# Side-chain changes in a minibinder against a Spo0A homolog

The starting design was a 63-residue minibinder with three helices, set against a mostly helical patch of the Stage 0 sporulation protein A (Spo0A) homolog from Clostridia. Every structure and binding outcome here was computed, not measured.

Target sequence: MYKVAIVDDEPVIVRGLTKMIPWESYNCRVVGTAGDGQEGMKLIREQKPDILISDICMPGIDGLTMIAGMKSEFGHMQITILTGFRDFDYAQQAIRLGVTRFLLKPSKMDELEEAVRVMIENLEKQGITGKEDGADEGVGENALNAEGKPEGEEGKEKAEPSEGKEGEETDSPASCFIVKNALAYIEENYREKLKLSDVADQIYVSQWHLSKLLNKHTGQNFSEILNTIRIEKAKELLKDPSLRIGDIAEEVGFLDVAHFSRVFKKQAGISANEYRNTKLGS

Starting binder sequence: LKNYKYAELFDNEEDADVFQFGVLNLTDPGDSEKEQLEKFLKFFEERGDKKFAEIARKKLKSL

The predicted pose of the binder on its target:
């Protein structure tokens, strides 16, 4: 059976969707519900549903970022948004990020059931089946190729789907959106004591997933990206001759001036003091 | 958050919420209370839900 998660802060919606959609008739089972985005993300990570019906409680960047994080990290999961927020541009962006359906509250039951049918159809096209009927237990056998078994069999899942890197990969609109938002967050917060975990939490992905995406999209790890941004900002501050080098290092977020000096020289090819003397303008 | 319209028909919050969801998702704008309850009754009868169908029938008789 396909696993279904429902995320909405309105008990009427959660209880109504759970009861009034004939989930078993669609070979589906509701495995959990959540009342907010944080509980929703925990539910998704723990239960790994095939289907998500979710409200976006916060319109704008946070809602789209959560959608993108979910699609980037859980690329096979089918998502229907059911929301009272009416914004055409937002709906278009959600669809571009990989949302299967975008529905406004209230939606008629036939629209809700059609969304479920479309999500199941997409899962079937991807070769994902909800086959846990009767023989579910030891299961492995009744799926001749439950796939799960490449004949050459050993390459677990990774063997094949990893070749289709597109499945949840670097080129997806969701993954690109996540990288842009991560870089923007680093650009806005470079002065702070910023950790990869802070950025990952902000964009609703695991640290491991974010680290993978940053490296694939930029060729740099988080520390390198942060240092690059800090050094570029330091170059702007060096234009002001009244600012001491040590004060600039602190201002751009380095805790250790010696570390700043090494990173600056590595990236600019010359010391910060020498850079100031050759780039003093105006 | 609870709808007052049908709350008195139910002994628990979960069932009241399900019925309210049906109001929002089975009916059309401008439907009378009678039309709403008739759509509920039809929906639950077709799905074999005797509990909600009976509640809808009882409310219809009281109109």
């Amino acid at each position: 059976m396909y696993k279904v998660a429902i995320v909405d802060d309105e008990p009427v919606i959660v209880r109504g969707l759970t009861k009034m959609i004939p989930w078993e008739s669609y070979n589906c089972r509701v495995v959990g519900t959540a009342g907010d985005g944080q509980e929703g993300m925990k539910l998704i990570r723990e239960q790994k549903p095939d289907i998500l019906i979710s409200d976006i409680c916060m319109p704008g960047i946070d809602g789209l970022t959560m959608i993108a994080g979910m699609k980037s990290e859980f690329g096979h999961m089918q998502i229907t948004i059911l929301t009272g927020f009416r914004d055409f541009d937002y709906a278009q962006q959600a669809i571009r990020l990989g949302v299967t359906r975008f529905l406004l509250k209230p939606s008629k039951m036939d629209e809700l059931e059609e969304a479920v049918r479309v999500m199941i159809e997409n899962l079937e096209k991807q070769g994902i089946t909800g086959k846990e009927d009767g023989a579910d237990e030891g299961v492995g056998e009744n799926a001749l190729n439950a796939e799960g078994k490449p004949e050459g069999e050993e390459g677990k899942e990774k063997a094949e789907p990893s070749e289709g890197k597109e499945g949840e990969e670097t080129d997806s609109p969701a993954s690109c959106f996540i990288v842009k938002n991560a870089l923007a967050y680093i650009e806005e917060n470079y002065r702070e004591k910023l950790k990869l975990s802070d950025v990952a939490d902000q964009i609703y992905v695991s640290q491991w997933h974010l680290s993978k995406l940053l490296n694939k999209h930029t060729g740099q790890n988080f520390s390198e990206i942060l240092n690059t941004i800090r050094i570029e900002k330091a170059k702007e501050l060096l234009k002001d001759p009244s600012l001491r080098i040590g004060d600039i290092a602190e201002e751009v977020g380095f805790l250790d001036v010696a570390h700043f000096s090494r990173v600056f020289k590595k990236q600019a090819g010359i010391s910060a003091n020498e850079y100031r003397n050759t780039k003093l303008g105006s | 958050l609870k709808n007052y319209k049908y709350a008195e028909l139910f002994d628990n919050e979960e069932d009241a919420d399900v019925f309210q969801f049906g109001v929002l998702n089975l009916t059309d704008p401008g439907d009378s209370e009678k039309e709403q309850l008739e759509k509920f009754l039809k929906f639950f009868e077709e799905r074999g839900d005797k509990k909600f169908a009976e509640i809808a029938r009882k409310k219809l008789k009281s109109l």

The binder's first helix lay across the target, with F21 among target V12, I13, G16, L17, M20 and M109. From the second helix, F43 and F44 reached target M20, and from the third, F52 met target K19. Salt bridges joined binder D17, D28, R47 and D49 to target R15, K108, E113 and K19, respectively.

## 1. D49L

Binder D49, in a loop, formed a salt bridge with target K19. Against the starting design, the D49L variant won on predicted affinity and became the current lead.

Leucine rested against K19 without the charge pair. Lysine has a long hydrocarbon stem, and covering it may have been worth more than a salt bridge competing with water.

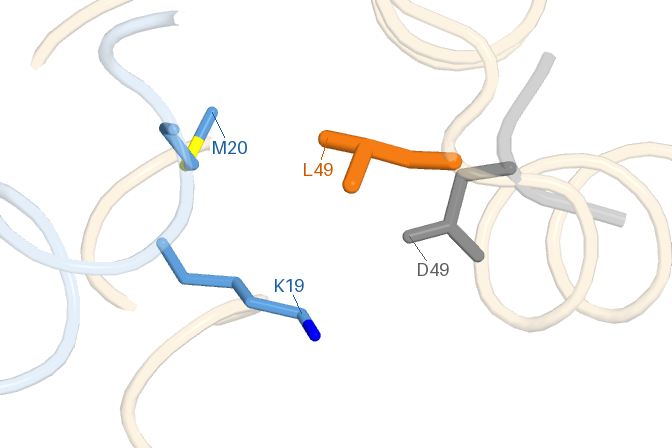
D49L beside target K19 and M20, with the old side chain gray, the new one orange and target residues blue. Here and below, any dashes link polar atoms that lie close in one sampled model; some don't hold up in repeat predictions, and the text doesn't count them.

## 2. V18T

In the binder's first helix, V18 touched target R15, K19 and M20. For V18T, binding was expected to be weaker than the current lead's, so valine stayed.

Threonine kept K19 and M20 but lost R15, and binder L49 and F52 both came away from K19. Although similar in shape to valine, it probably brought a hydroxyl into a spot better suited to nonpolar packing.

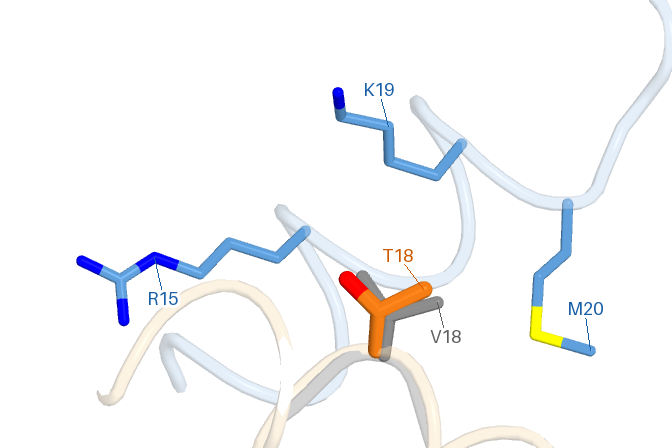
V18T with target R15, K19 and M20.

## 3. Q20H

Binder Q20, also in the first helix, lay against target V12. Relative to the current lead, Q20H made the modeled interaction neither stronger nor weaker, and it was not adopted.

Histidine touched the same valine, suggesting that either side chain could supply this contact.

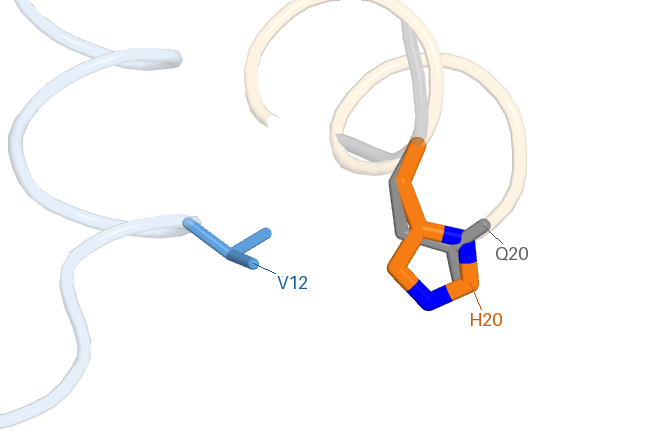
Q20H with target V12.

## 4. R47Y

From the binder's second helix, R47 made a salt bridge with target E113 and a hydrogen bond to the backbone of target M20. R47Y weakened predicted binding, and arginine remained.

Tyrosine leaned on target P22 and hydrogen-bonded to E113. These neutral contacts apparently could not replace the charge pair and the backbone bond.

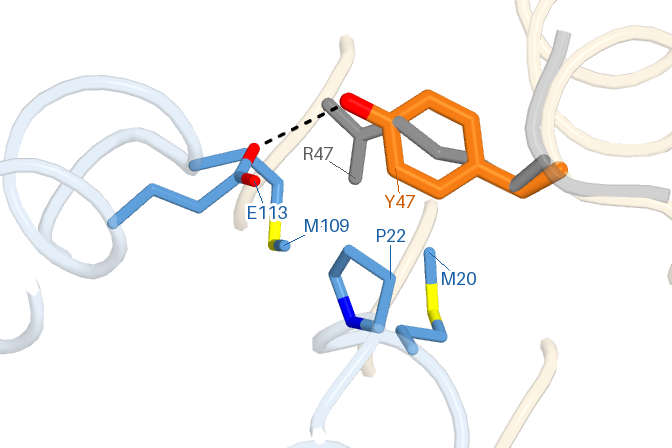
R47Y with target M20, P22, M109 and E113.

## 5. D17S

Binder D17, in the first helix, touched target V12 and formed a salt bridge with target R15. Against the current lead, D17S tied on predicted affinity and was set aside.

Serine still touched both residues and hydrogen-bonded to R15. Binder V18, F21 and N25 lost packing with target R15, L112 and M109, respectively, at no evident cost. The salt bridge seemed dispensable.

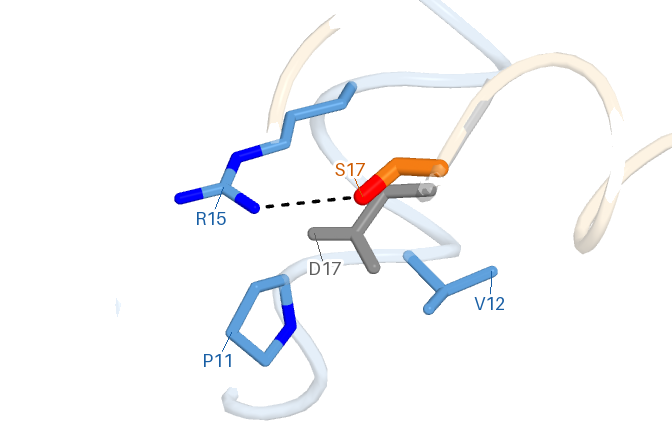
D17S with target P11, V12 and R15.

## 6. N25T

Late in the binder's first helix, N25 hydrogen-bonded to the backbone of target S107. It also touched target M109, with a hydrogen bond between their backbones. For N25T, binding was expected to be stronger than the current lead's, and the change was carried forward with D49L.

Threonine gave up the S107 bond, kept both M109 interactions and added packing against target K108. Binder L49 also reached target M20. Threonine's methyl-bearing branch may have fitted this surface better than the amide did.

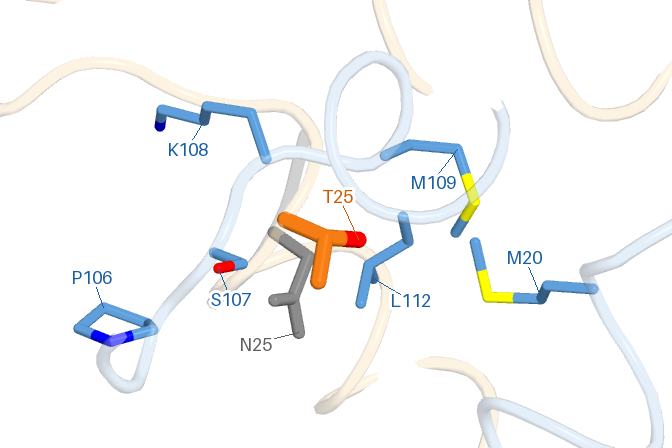
N25T with target M20, P106, S107, K108, M109 and L112.

## 7. E8S

Binder E8 sat in a loop with no lasting target contact. E8S left the computed interaction about as strong as the current lead's and was not kept.

Serine did not engage the target either, so the position was probably too remote to matter.

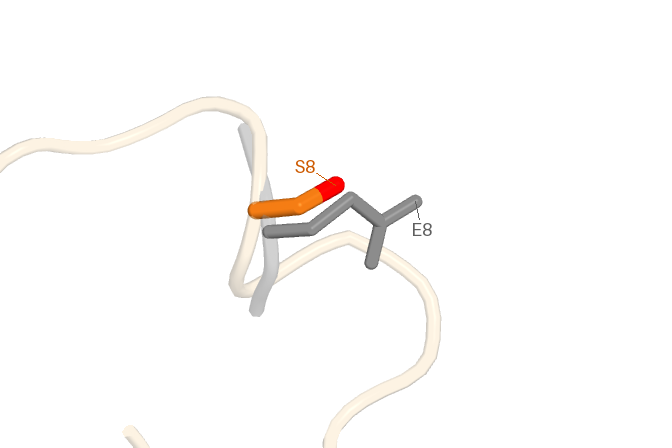
E8S, with no target residue near enough to be drawn.

## 8. G22L

G22, in the binder's first helix, only grazed target M20. G22L greatly weakened predicted binding, so glycine stayed.

Leucine pressed against M20, but binder L26 and F44 lost their contacts with it. Target K19 lost binder L49 and instead paired with binder E14. The added bulk likely took up room that the surrounding residues needed to close around the methionine.

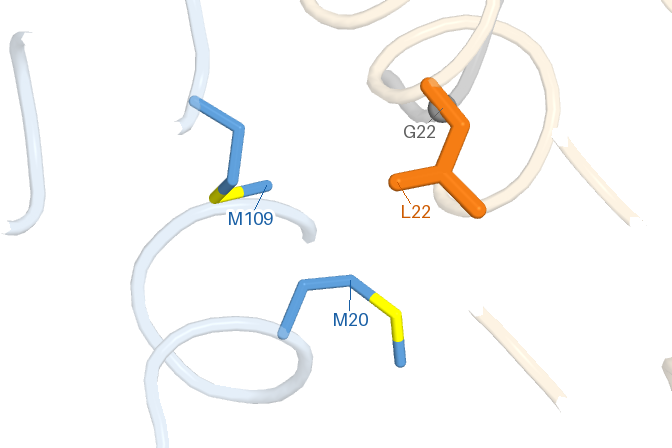
G22L with target M20 and M109.

## 9. F40L

F40, in the binder's second helix, had no consistent contact with the target. Against the current lead, the F40L variant won on predicted affinity, and the change joined D49L and N25T.

Leucine made no consistent contact either, so the contacts did not explain the gain. An adjustment of the binder's own packing was one possibility.

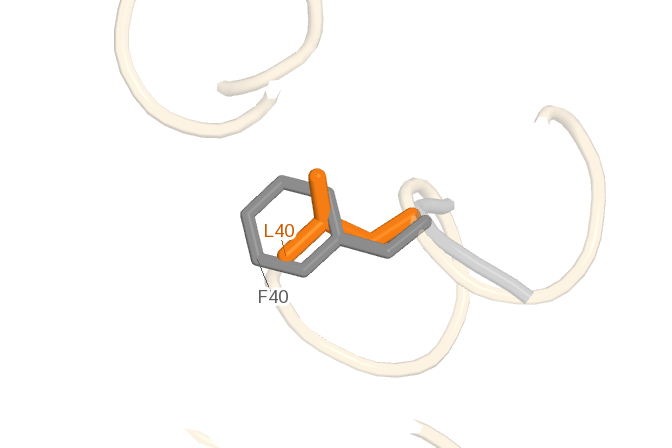
F40L, with no target residue close enough to appear.

## 10. E14P

Early in the binder's first helix, E14 rested against target R15. For E14P, binding was expected to be on par with the current lead's, and glutamate was retained.

Proline preserved the contact, suggesting that the negative charge added little. Proline is often tolerated in a helix's first turn, which may have applied here.

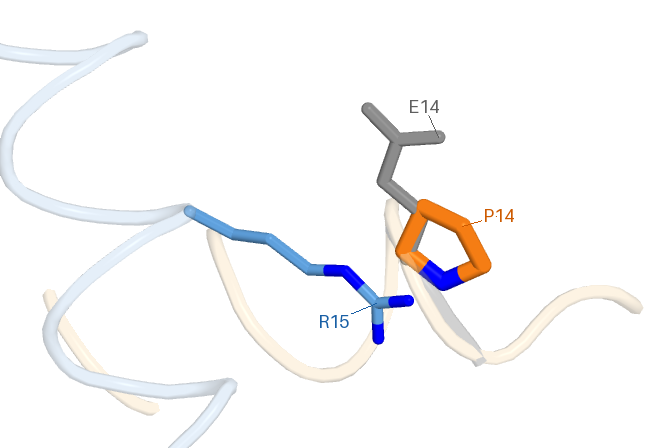
E14P with target R15.

## 11. L26D

Binder L26, at the end of the first helix, lay against target M20 and M109. Relative to the current lead, L26D made the modeled interaction far weaker and was discarded.

Aspartate held no stable contact with the target. A short, charged side chain is costly to strip of water and was probably a poor partner for two nonpolar methionines.

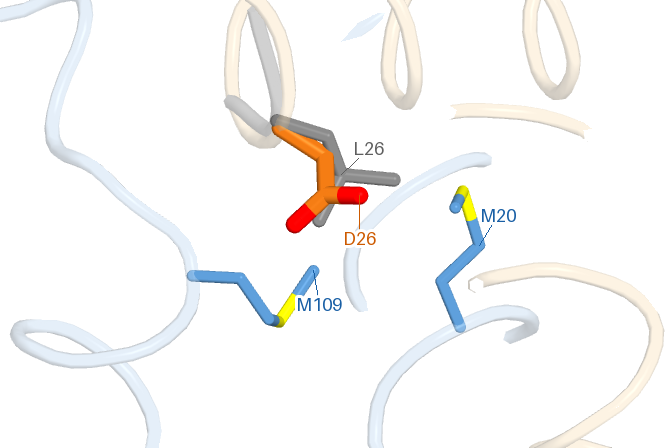
L26D with target M20 and M109.

## 12. D17Y

In the current lead, binder D17 touched target P11, V12 and R15, with a salt bridge to the last. D17Y left predicted binding essentially as it was, and aspartate stayed.

Tyrosine touched all three residues without the salt bridge. Together with the serine variant, this suggested that the position required neither a charge nor a particular size.

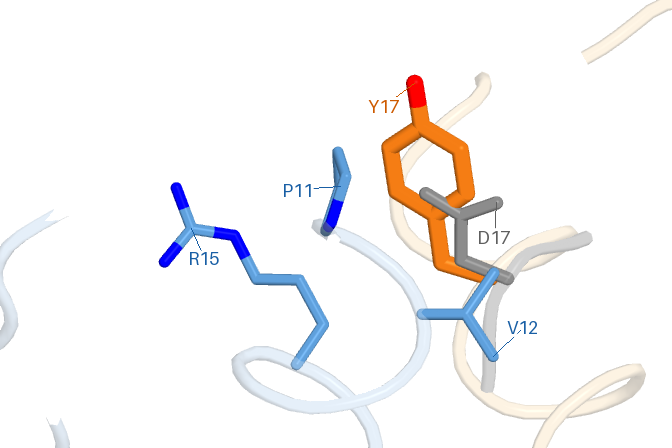
D17Y with target P11, V12 and R15.

## 13. F43Y

Binder F43, in the second helix, contacted target M20 and M109. Against the current lead, F43Y tied on predicted affinity and was not carried forward.

Tyrosine kept both contacts and added a hydrogen bond to the M20 backbone, while binder Y4 lost touch with target V12. The new bond may only have repaid the cost of taking the hydroxyl out of water.

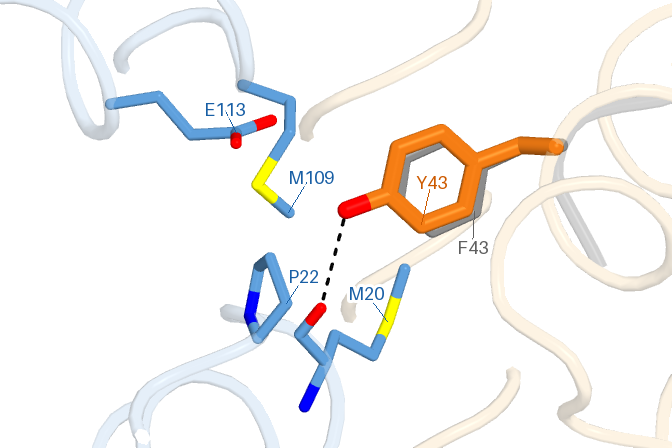
F43Y with target M20, P22, M109 and E113.

## 14. F21I

From the binder's first helix, F21 nestled among target V12, I13, G16, L17, M20, M109 and L112. For F21I, binding was expected to be far weaker than the current lead's, so phenylalanine remained.

The variant could not be placed reliably on the target, leaving its contacts unknown. The smaller, branched isoleucine presumably failed to fill the hydrophobic pocket that the ring had occupied.

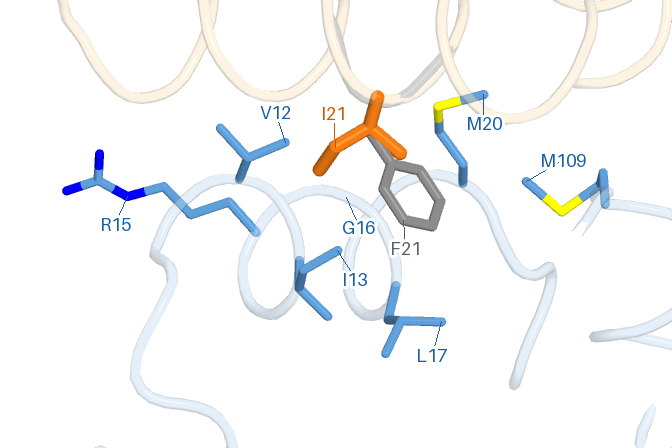
F21I laid onto the earlier design's pose, with target V12, I13, R15, G16, L17, M20 and M109.

## 15. E13K

Binder E13, early in the first helix, only brushed target R15. Relative to the current lead, E13K made the modeled interaction neither stronger nor weaker and was not adopted.

Lysine's contact with R15 was just as marginal, probably too slight for the charge reversal to matter.

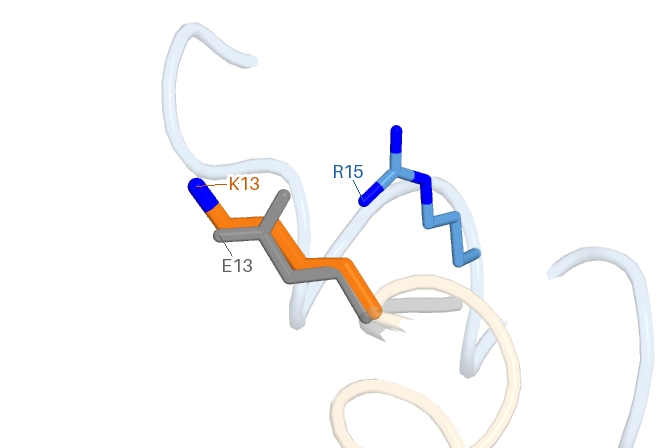
E13K with target R15.

## The final design

The best design overall combined D49L, N25T and F40L. It was predicted to bind far better than the starting design, and its interface was modeled with confidence.

Final binder sequence: LKNYKYAELFDNEEDADVFQFGVLTLTDPGDSEKEQLEKLLKFFEERGLKKFAEIARKKLKSL

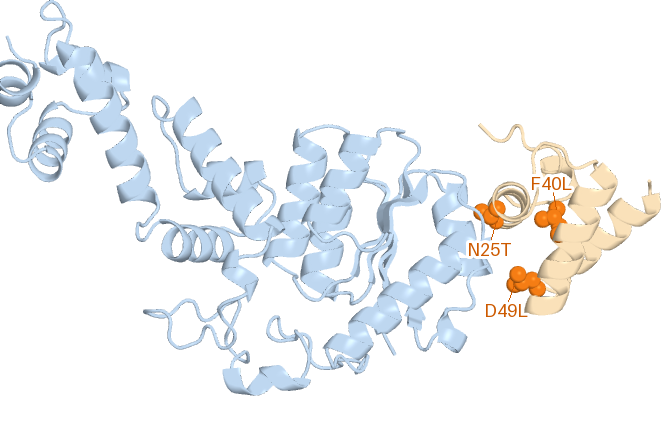
The whole final complex, with the target pale blue, the binder pale orange and the side chains that differ from the start as orange spheres.

## What this target wants from a binder

The predictions favored close nonpolar packing around target M20 and M109. On the binder, that meant an aromatic ring at F21, hydrophobic side chains at V18 and L26, and the room left by G22. Binder F43 and F44 completed the patch, with tyrosine tolerated at 43.

Around this center, the models preferred binder T25 against target K108 and M109, binder L49 against target K19, and the positive charge of binder R47 opposite target E113. They also favored leucine at binder position 40, though it made no consistent target contact. Binder positions 8, 13, 14, 17 and 20 accepted the changes tried without clear gain or loss.

The predictions argued most strongly against replacing the ring at binder position 21 with a smaller branched side chain, adding bulk at 22 or placing a negative charge at 26. They also disfavored a polar threonine at 18 and a neutral tyrosine at 47.